# Side-chain changes in a minibinder against a Cutibacterium beta/gamma crystallin domain protein

The target was a Streptomyces killer toxin-like beta/gamma crystallin domain-containing protein from Cutibacterium, possibly one domain of it: MNFISSKAVKSGISIAAATAFAFSGIATAAPQAEAASKLVQVNCTKDHDLYITVDPKKNSWSRYCFKGHGSISVNLKGANLYISHGKKGHMWVSRTSSGWKNHSIEPVCAPLNPPLNISSISLY

The starting design was a 78-residue minibinder: LKKLTPEQEKELESLIKQIKALLDNPEIYDEKLLDKLLSQGIEIAHDVSGLSEKDIRNSYDNEPQEIYQFLISFFDSM

Computed backbone of the complex, before any changes:
């Protein structure tokens, strides 16, 4: 009759393992991996570090938002504004299809006139 | 950059709606009212970003539709 052995194992697991399991479940929901995320595109209605508008053919206005640190490849044609919320970085930009150069990102609201094509974004 | 206060957010939203109404409806168009509303929106943008009204208007060639889109972008992000 393994009644006591099964109960003791289950009870011991419930006391320590249930706490550790619940903590492990909370830990997987806890921000273990979110402290300094890689740079990703996010919905602009959500918290974001960088907000960019493009309007390549007047009245074709679009918005793109980014959060995190690091680099992302993009293909934004006719960017006319960026807003950076406390972040520095740089963009790879051109006004044509060639002649790409570095353009700094400062923690400011910056109209871009004439507009720029952007092929990569880096936030430090 | 500062954030919009709840009062600034409400005011800017109201200004955007009024500007849109003027831009979309020729029968109620009033150039002086439109310019006043744009300046009021720009004042909010100046308060939180430091951008001058002159620089904002010059960046968009003083085109009302472009300044309107700037104010929308500001409301979206700030």
């Amino acid at each position: 009759m393994n009644f006591i052995s099964s109960k003791a194992v289950k009870s011991g697991i419930s006391i320590a393992a249930a706490t550790a399991f619940a903590f492990s479940g909370i830990a997987t929901a806890a921000p273990q991996a979110e402290a300094a995320s890689k740079l990703v595109q996010v919905n602009c209605t959500k918290d974001h570090d960088l907000y960019i508008t493009v309007d390549p053919k007047k009245n074709s206005w679009s918005r793109y938002c980014f959060k995190g640190h690091g680099s992302i490849s993009v293909n934004l044609k006719g960017a006319n504004l960026y807003i950076s919320h406390g972040k520095k970085g740089h963009m790879w930009v051109s006004r044509t299809s060639s002649g790409w150069k570095n353009h700094s990102i400062e923690p400011v609201c910056a109209p871009l006139n004439p507009p720029l094509n952007i092929s990569s974004i880096s936030l430090y | 950059l500062k954030k919009l206060t709840p009062e600034q957010e409400k005011e800017l939203e109201s200004l955007i709606k009024q500007i849109k109404a003027l831009l979309d409806n020729p029968e109620i168009y009033d150039e002086k009212l439109l310019d006043k509303l744009l300046s009021q929106g720009i004042e909010i943008a100046h308060d939180v970003s430091g951008l001058s009204e002159k620089d904002i208007r010059n960046s968009y060639d003083n085109e009302p539709q472009e300044i309107y889109q700037f104010l929308i972008s500001f409301f979206d992000s700030m």

The site spanned target strands and neighbouring loops. Binder helix 4 lay across target Tyr51 and Trp61, with salt bridges from binder Glu66 and Asp76 to target Lys58 and Arg63, respectively. Binder Leu1, Leu51, Phe70 and Phe74 covered a nonpolar patch formed by target Leu81, Val108, Cys109 and Pro111. All structures and effects on binding were computed, so they are presumably sensible estimates, but none was measured.

## Round 1: Q65R, F70R, F74Y and S77N

These four changes in helix 4 were predicted to be strongly deleterious. No reliable binding arrangement emerged. Binder Phe70 and Phe74 had rested on target Cys109, while binder Ser77 had hydrogen-bonded to target His48 and His85. Placing a charge on the nonpolar patch may have been costly.

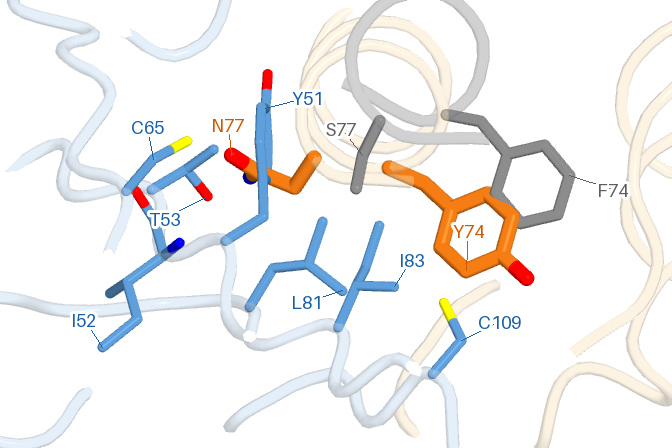
S77N and F74Y overlaid on the earlier pose, with old side chains gray, new ones orange and target residues, including Tyr51, Ile83 and Cys109, blue. Each close-up shows one of several predicted models, with close polar atoms joined by dashes; the discussion ignores those that don't recur across predictions.

## Round 2: L51S, Q65F, I72R and D76N

This combination was predicted to be highly deleterious, and the binder could not be placed with confidence. D76N removed the charge that had paired with target Arg63, while I72R added a positive one nearby. L51S shortened a loop side chain that had covered target Cys109 and Pro111. Any of these could have contributed.

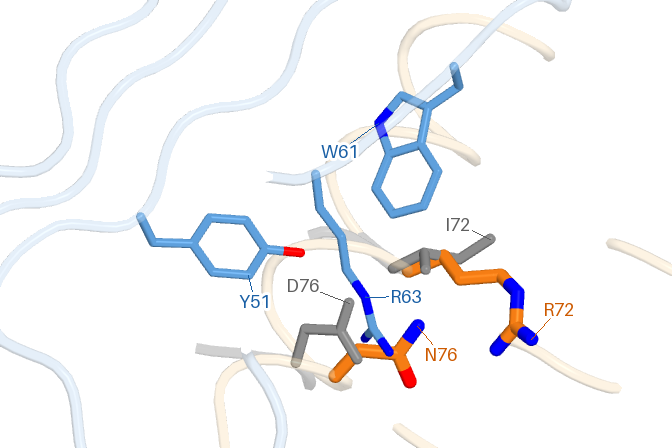
D76N and I72R superimposed on the earlier pose, beside target Tyr51, Trp61 and Arg63.

## Round 3: L34I, D55Y, E66Q and Q69K

Together, these changes were predicted to be beneficial, and all were carried forward. Binder Gln66 still touched target Lys58, giving up a salt bridge but no longer holding a negative charge near target Asp55. Binder Lys69 paired with that aspartate and hydrogen-bonded to the backbone of target Lys58. In helix 3, the new Tyr55 reached target Pro111, whereas binder Ile34 made no lasting contact. Better charge matching and added packing probably shared the credit.

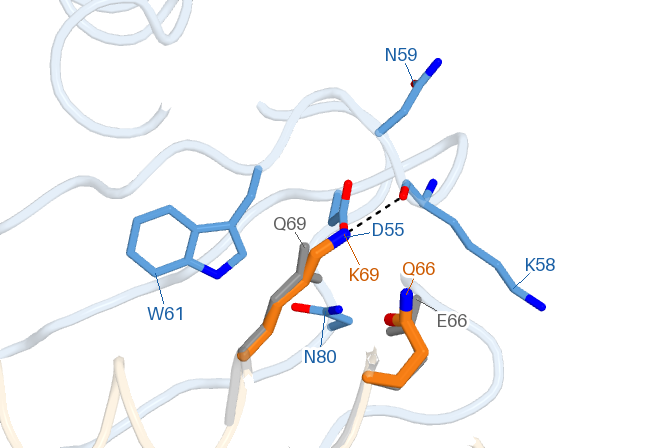
Q69K and E66Q with target Asp55, Lys58 and Trp61.

## Round 4: L51M, K69R, I72K and F75L

Relative to the best design so far, this set was predicted to be deleterious. The contacts offered little explanation: binder Met51 kept the leucine's partners, binder Arg69 still paired with target Asp55, and binder Lys72 still met target Trp61. Binder position 75 remained outside the interface, although position 69 lost its hydrogen bond to target Lys58.

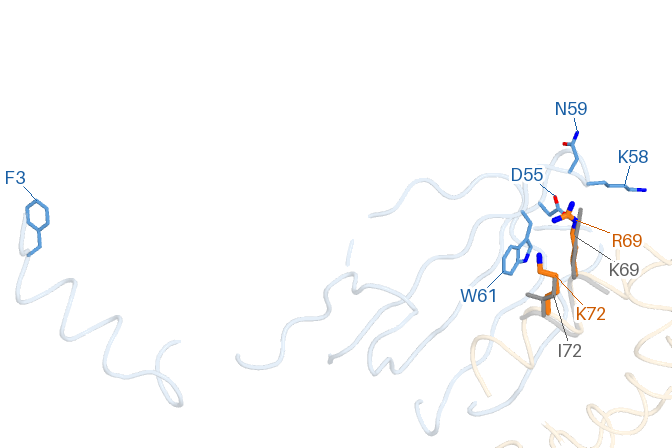
K69R and I72K near target Asp55, Asn59 and Trp61.

## Round 5: L1M, Y55F, S59A and K69Q

The effect of these changes was predicted to be strongly deleterious. Binder Gln69 lost the lysine's links to target Asp55 and Lys58. Binder Phe55 and Ala59 preserved their contacts, and binder Met1 added a backbone hydrogen bond to target Pro107. The loss at position 69 was the most visible, but was not tested alone.

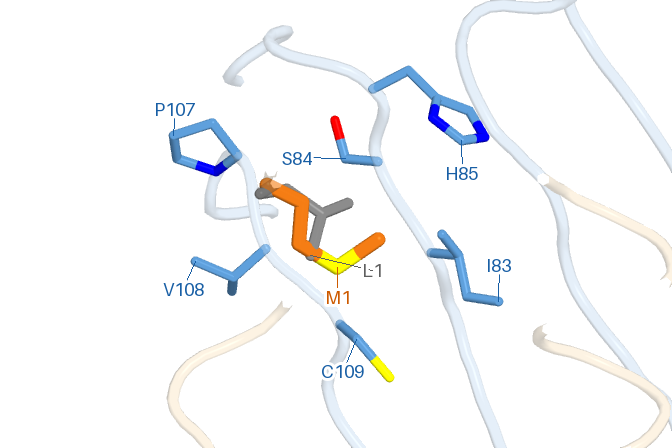
L1M beside target Pro107, Val108 and Cys109.

## Round 6: L1V and M78Q

Changing both ends of the binder was predicted to be severely deleterious. Binder Val1 gained backbone hydrogen bonds to target Ser84 and Pro107, and binder Gln78 only grazed target His85. Meanwhile, helix 4 lost packing against target Lys58 and Trp61, suggesting that the new terminal contacts came at the expense of central ones.

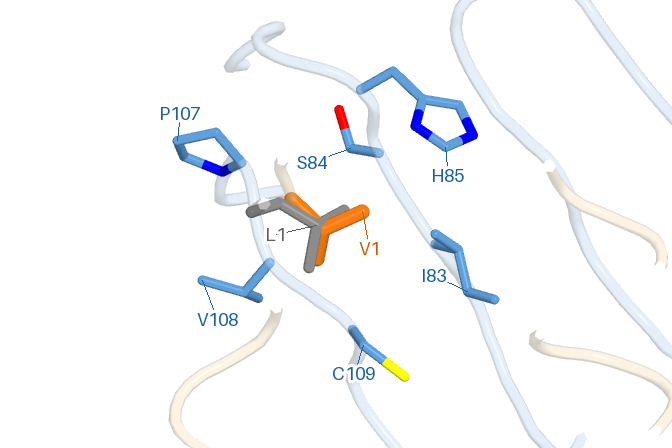
L1V with target Ile83, Ser84, Pro107 and Val108.

## Round 7: L1I, E13L, Q66W and I72V

This variant was predicted to be strongly deleterious. The binder shifted, leaving its Leu13, Trp66 and Val72 without stable partners and its Ile1 off target Cys109. The salt bridge from binder Glu63 to target Lys58 also disappeared. Tryptophan may have been too bulky, or valine too short to reach target Trp61.

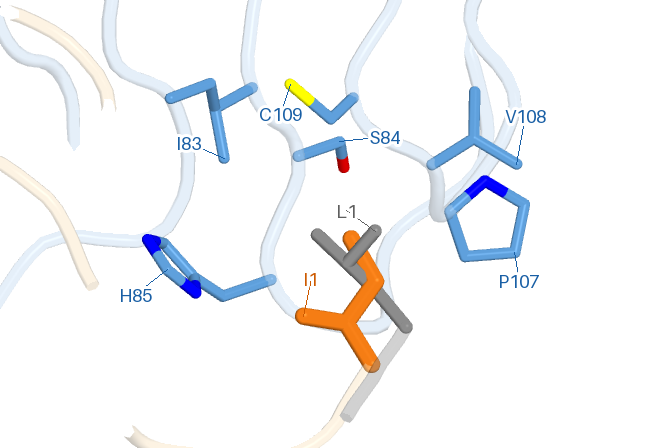
L1I near target Val108 and Cys109.

## Round 8: E13M, F70W, S73P and F75Y

These substitutions were predicted to be highly deleterious and yielded no dependable complex. Binder Ser73 had sat against target Tyr51, and proline, lacking a backbone amide hydrogen, probably disturbed helix 4 there. The larger binder Trp70 may also have fitted poorly against target Leu81 and Cys109.

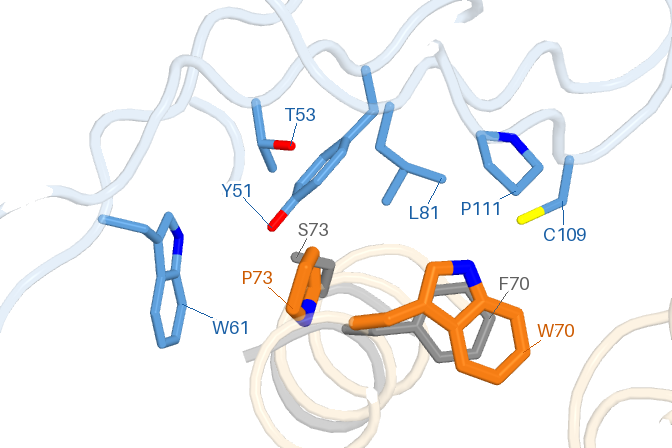
S73P and F70W with target Tyr51, Trp61, Leu81 and Cys109.

## Round 9: L1F, E63V and F70Q

The three changes were predicted to be severely deleterious, leaving the binder's placement uncertain. E63V removed the loop charge that had paired with target Lys58, and L1F enlarged the residue beside target Val108. As in round 1, a polar replacement for binder Phe70 plausibly mismatched the nonpolar patch.

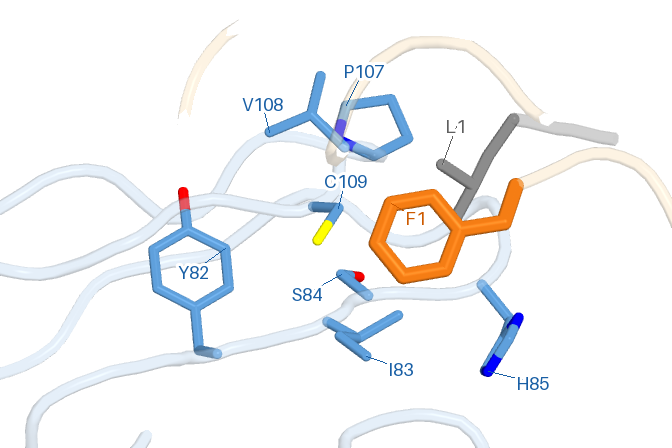
L1F laid over the earlier pose, near target Pro107, Val108 and Cys109.

## Round 10: A21V, S59A, Q66S and S73N

This set was predicted to be strongly deleterious. Binder Asn73 reached target Tyr51, Thr53 and Trp61, but the binder moved and lost its salt bridges to target Asp55 and Lys58. Binder Ala59 left target Pro111, and binder Ser66, like Val21, had no consistent partner. These losses may have outweighed any local gain.

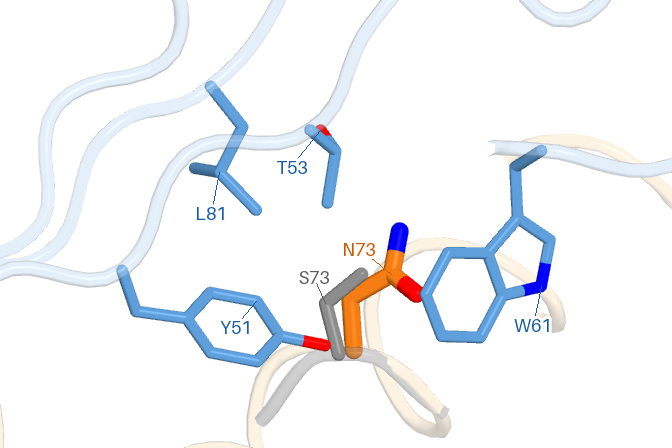
S73N among target Tyr51, Thr53 and Trp61.

## Round 11: E13W and K69I

This pair was predicted to be beneficial and was retained. Binder Ile69 gave up the salt bridge to target Asp55 but stayed against target Trp61, whose ring suits a nonpolar neighbour. Binder Tyr60 gained a hydrogen bond to the backbone of target Asn80, and binder Ser73 gained one to target Thr53. Binder Trp13, in helix 1, made no persistent contact, so its role was unclear. The salt bridge appeared dispensable here.

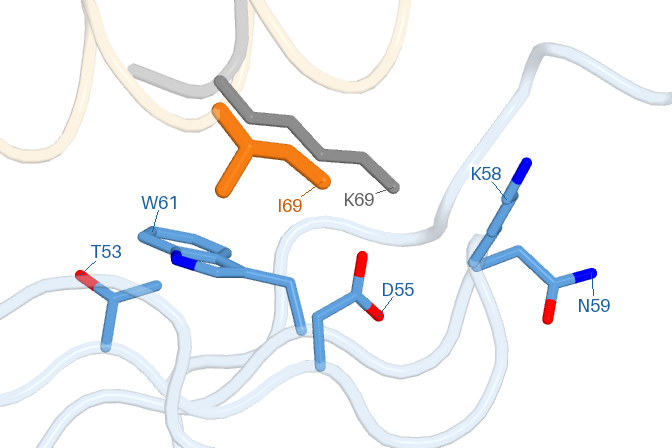
K69I beside target Asp55, Lys58 and Trp61.

## Round 12: Q65E, F70L, I72L and D76E

These helix 4 changes were predicted to be neutral and were not kept. Binder Glu76 preserved the bonds to target Tyr51 and Arg63, binder Leu72 stayed on target Trp61, and binder Glu65 met target Lys58. Binder Leu70 only brushed target Leu81, but new packing elsewhere on target Ile83 and Cys109 may have compensated.

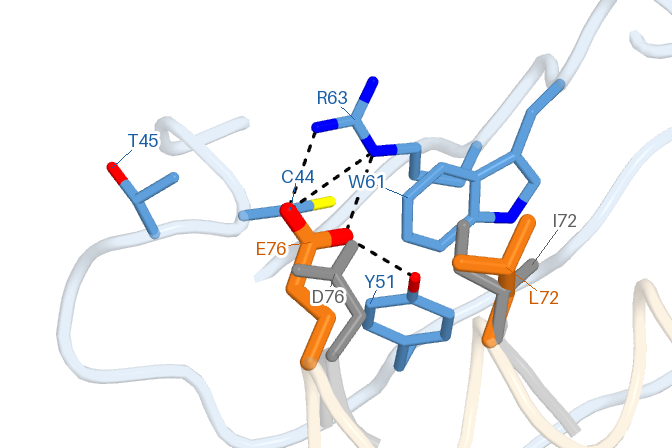
D76E and I72L with target Cys44, Tyr51, Trp61 and Arg63.

## Round 13: L1Y and L23H

The two changes were predicted to be highly deleterious. Binder Tyr1 left target Val108 to hydrogen-bond with target His85, and the binder settled differently. Binder His23 had no stable target contact, although a polar replacement for leucine might have disturbed the packing of helix 1.

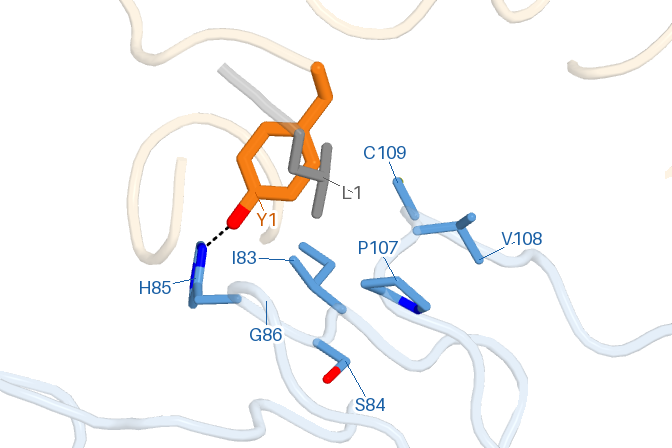
L1Y near target His85 and Val108.

## Round 14: D24T, E63K, S73A and S77L

This combination was predicted to be strongly deleterious, with no trustworthy model of the complex. It removed the binder hydroxyls that had bonded to target Thr53, His48 and His85, and reversed the charge facing target Lys58. Lost hydrogen bonds and repulsion were both plausible causes.

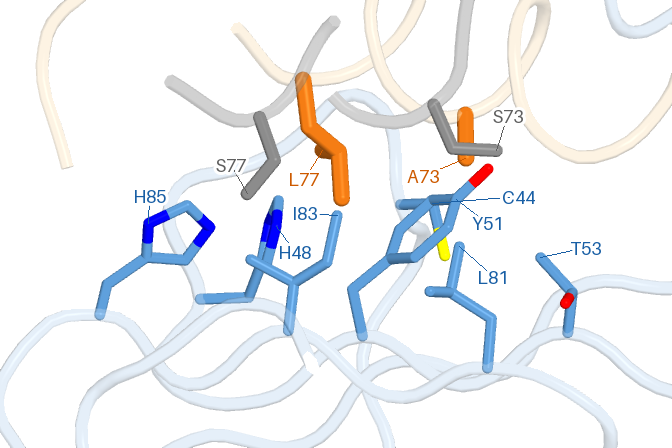
S77L and S73A overlaid on the earlier pose, with target His48, Tyr51, Thr53 and His85.

## Round 15: D24F, I69Q and S73N

These changes were predicted to be beneficial and entered the best design so far. Binder Asn73 hydrogen-bonded to target Tyr51 and lay against target Thr53 and Trp61. Binder Gln69 bonded to the backbone of target Asn59 and Trp61, and binder Gln66 also gained hydrogen bonds to both residues. Binder Phe24 made no lasting contact.

This amide network apparently outweighed several losses, including the contact between binder Ile72 and target Trp61. Gln69 and Asn73 had each appeared in a deleterious variant, so their value probably depended on the surrounding sequence.

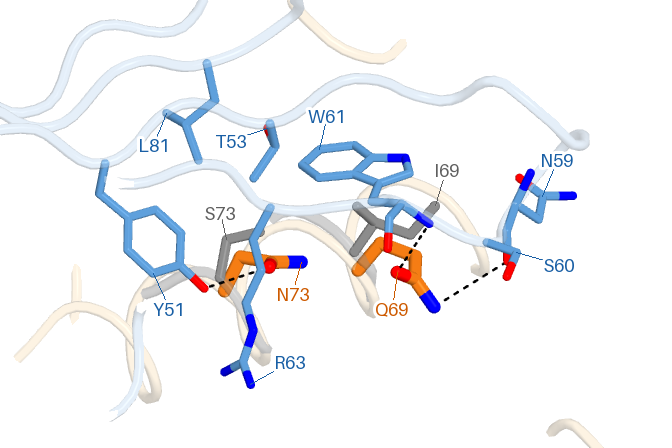
S73N and I69Q with target Tyr51, Thr53, Asn59 and Trp61.

## Round 16: Y60F, Q66E, N73S and D76E

This variant was predicted to be severely deleterious. Lacking a hydroxyl, binder Phe60 lost the hydrogen bond to target Asn80. Binder Glu66 exchanged its hydrogen bonds for a like charge near target Asp55, and binder Ser73 retained only packing on target Tyr51. Binder Glu76 kept the aspartate's contacts, as in round 12, making it the least likely cause.

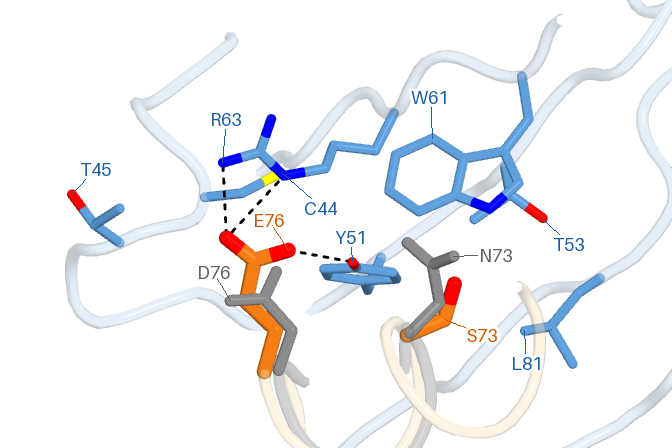
N73S and D76E beside target Tyr51, Thr53, Trp61 and Arg63.

## Round 17: L1M, Q65N, Q69M and M78Q

Taken together, these changes were predicted to be deleterious. Binder Asn65 and Met69 both still touched target Asn59, but the hydrogen bonds made by the glutamines were gone, which may explain the decline. At the termini, binder Met1 moved from target Val108 to Cys109, and binder Gln78 lost contact with target His85.

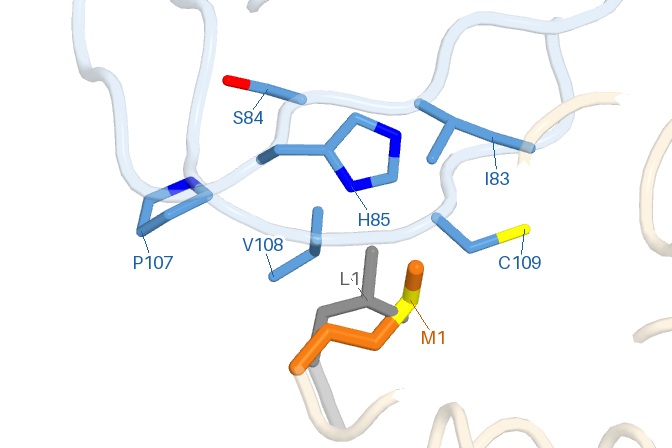
L1M with target Pro107, Val108 and Cys109.

## Round 18: K3H, L51M, S59H and Q65S

This set was predicted to be strongly deleterious, and no convincing binding mode was found. Binder Ser59 had sat against target Pro111, where histidine may have been too large. Binder Ser65 was perhaps too short to preserve the hydrogen bond to target Asn59.

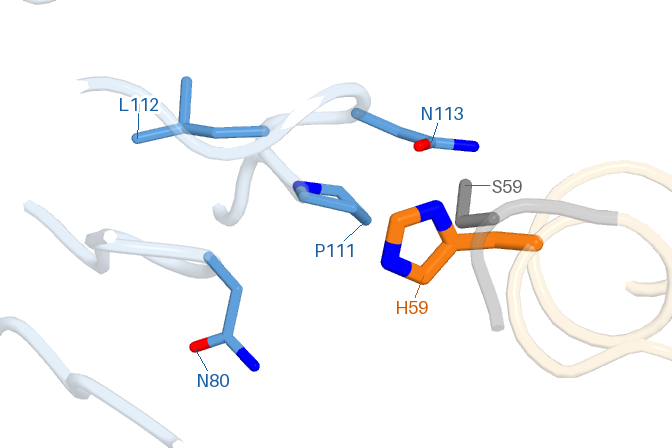
S59H near target Asn80, Pro111 and Asn113.

## The combined changes: E13W, D24F, L34I, D55Y, E66Q and S73N

The best design overall came from round 15, and its changes were together predicted to be strongly beneficial relative to the start. Binder position 69 had returned to glutamine by way of lysine and isoleucine.

Its sequence was: LKKLTPEQEKELWSLIKQIKALLFNPEIYDEKLIDKLLSQGIEIAHDVSGLSEKYIRNSYDNEPQQIYQFLINFFDSM

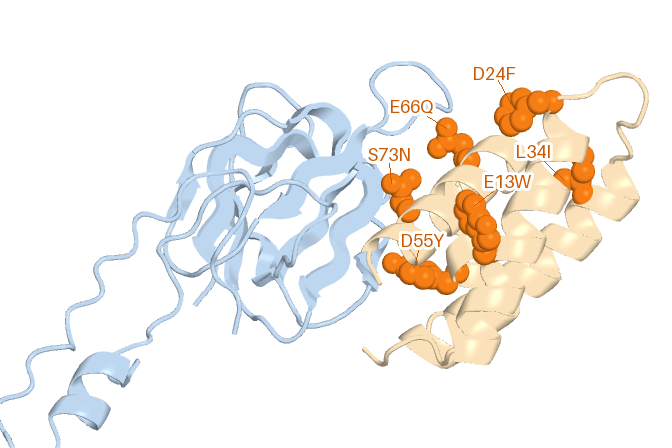
The whole final complex, with the target pale blue, the binder pale orange and side chains differing from the start as orange spheres.

## What the target wanted from a binder

The predictions favored neutral amides along binder helix 4: glutamines at 65, 66 and 69 bonding to the target loop around Asn59 and Trp61, together with asparagine at 73 against target Tyr51. They also favored an acidic residue at binder position 76 for target Arg63, and a small serine at 77. Binder Leu1, Leu51, Phe70 and Phe74 covered the nonpolar patch, while binder Tyr55, Ser59 and Tyr60 met target Pro111, with the Tyr60 hydroxyl reaching target Asn80.

The predictions disfavored variants with a negative charge at binder position 66, a polar residue at 70, proline in helix 4, larger residues at 59 or 77, or replacements for binder Leu1 or Glu63. Because every change was made alongside others, these preferences remain inferences about combinations.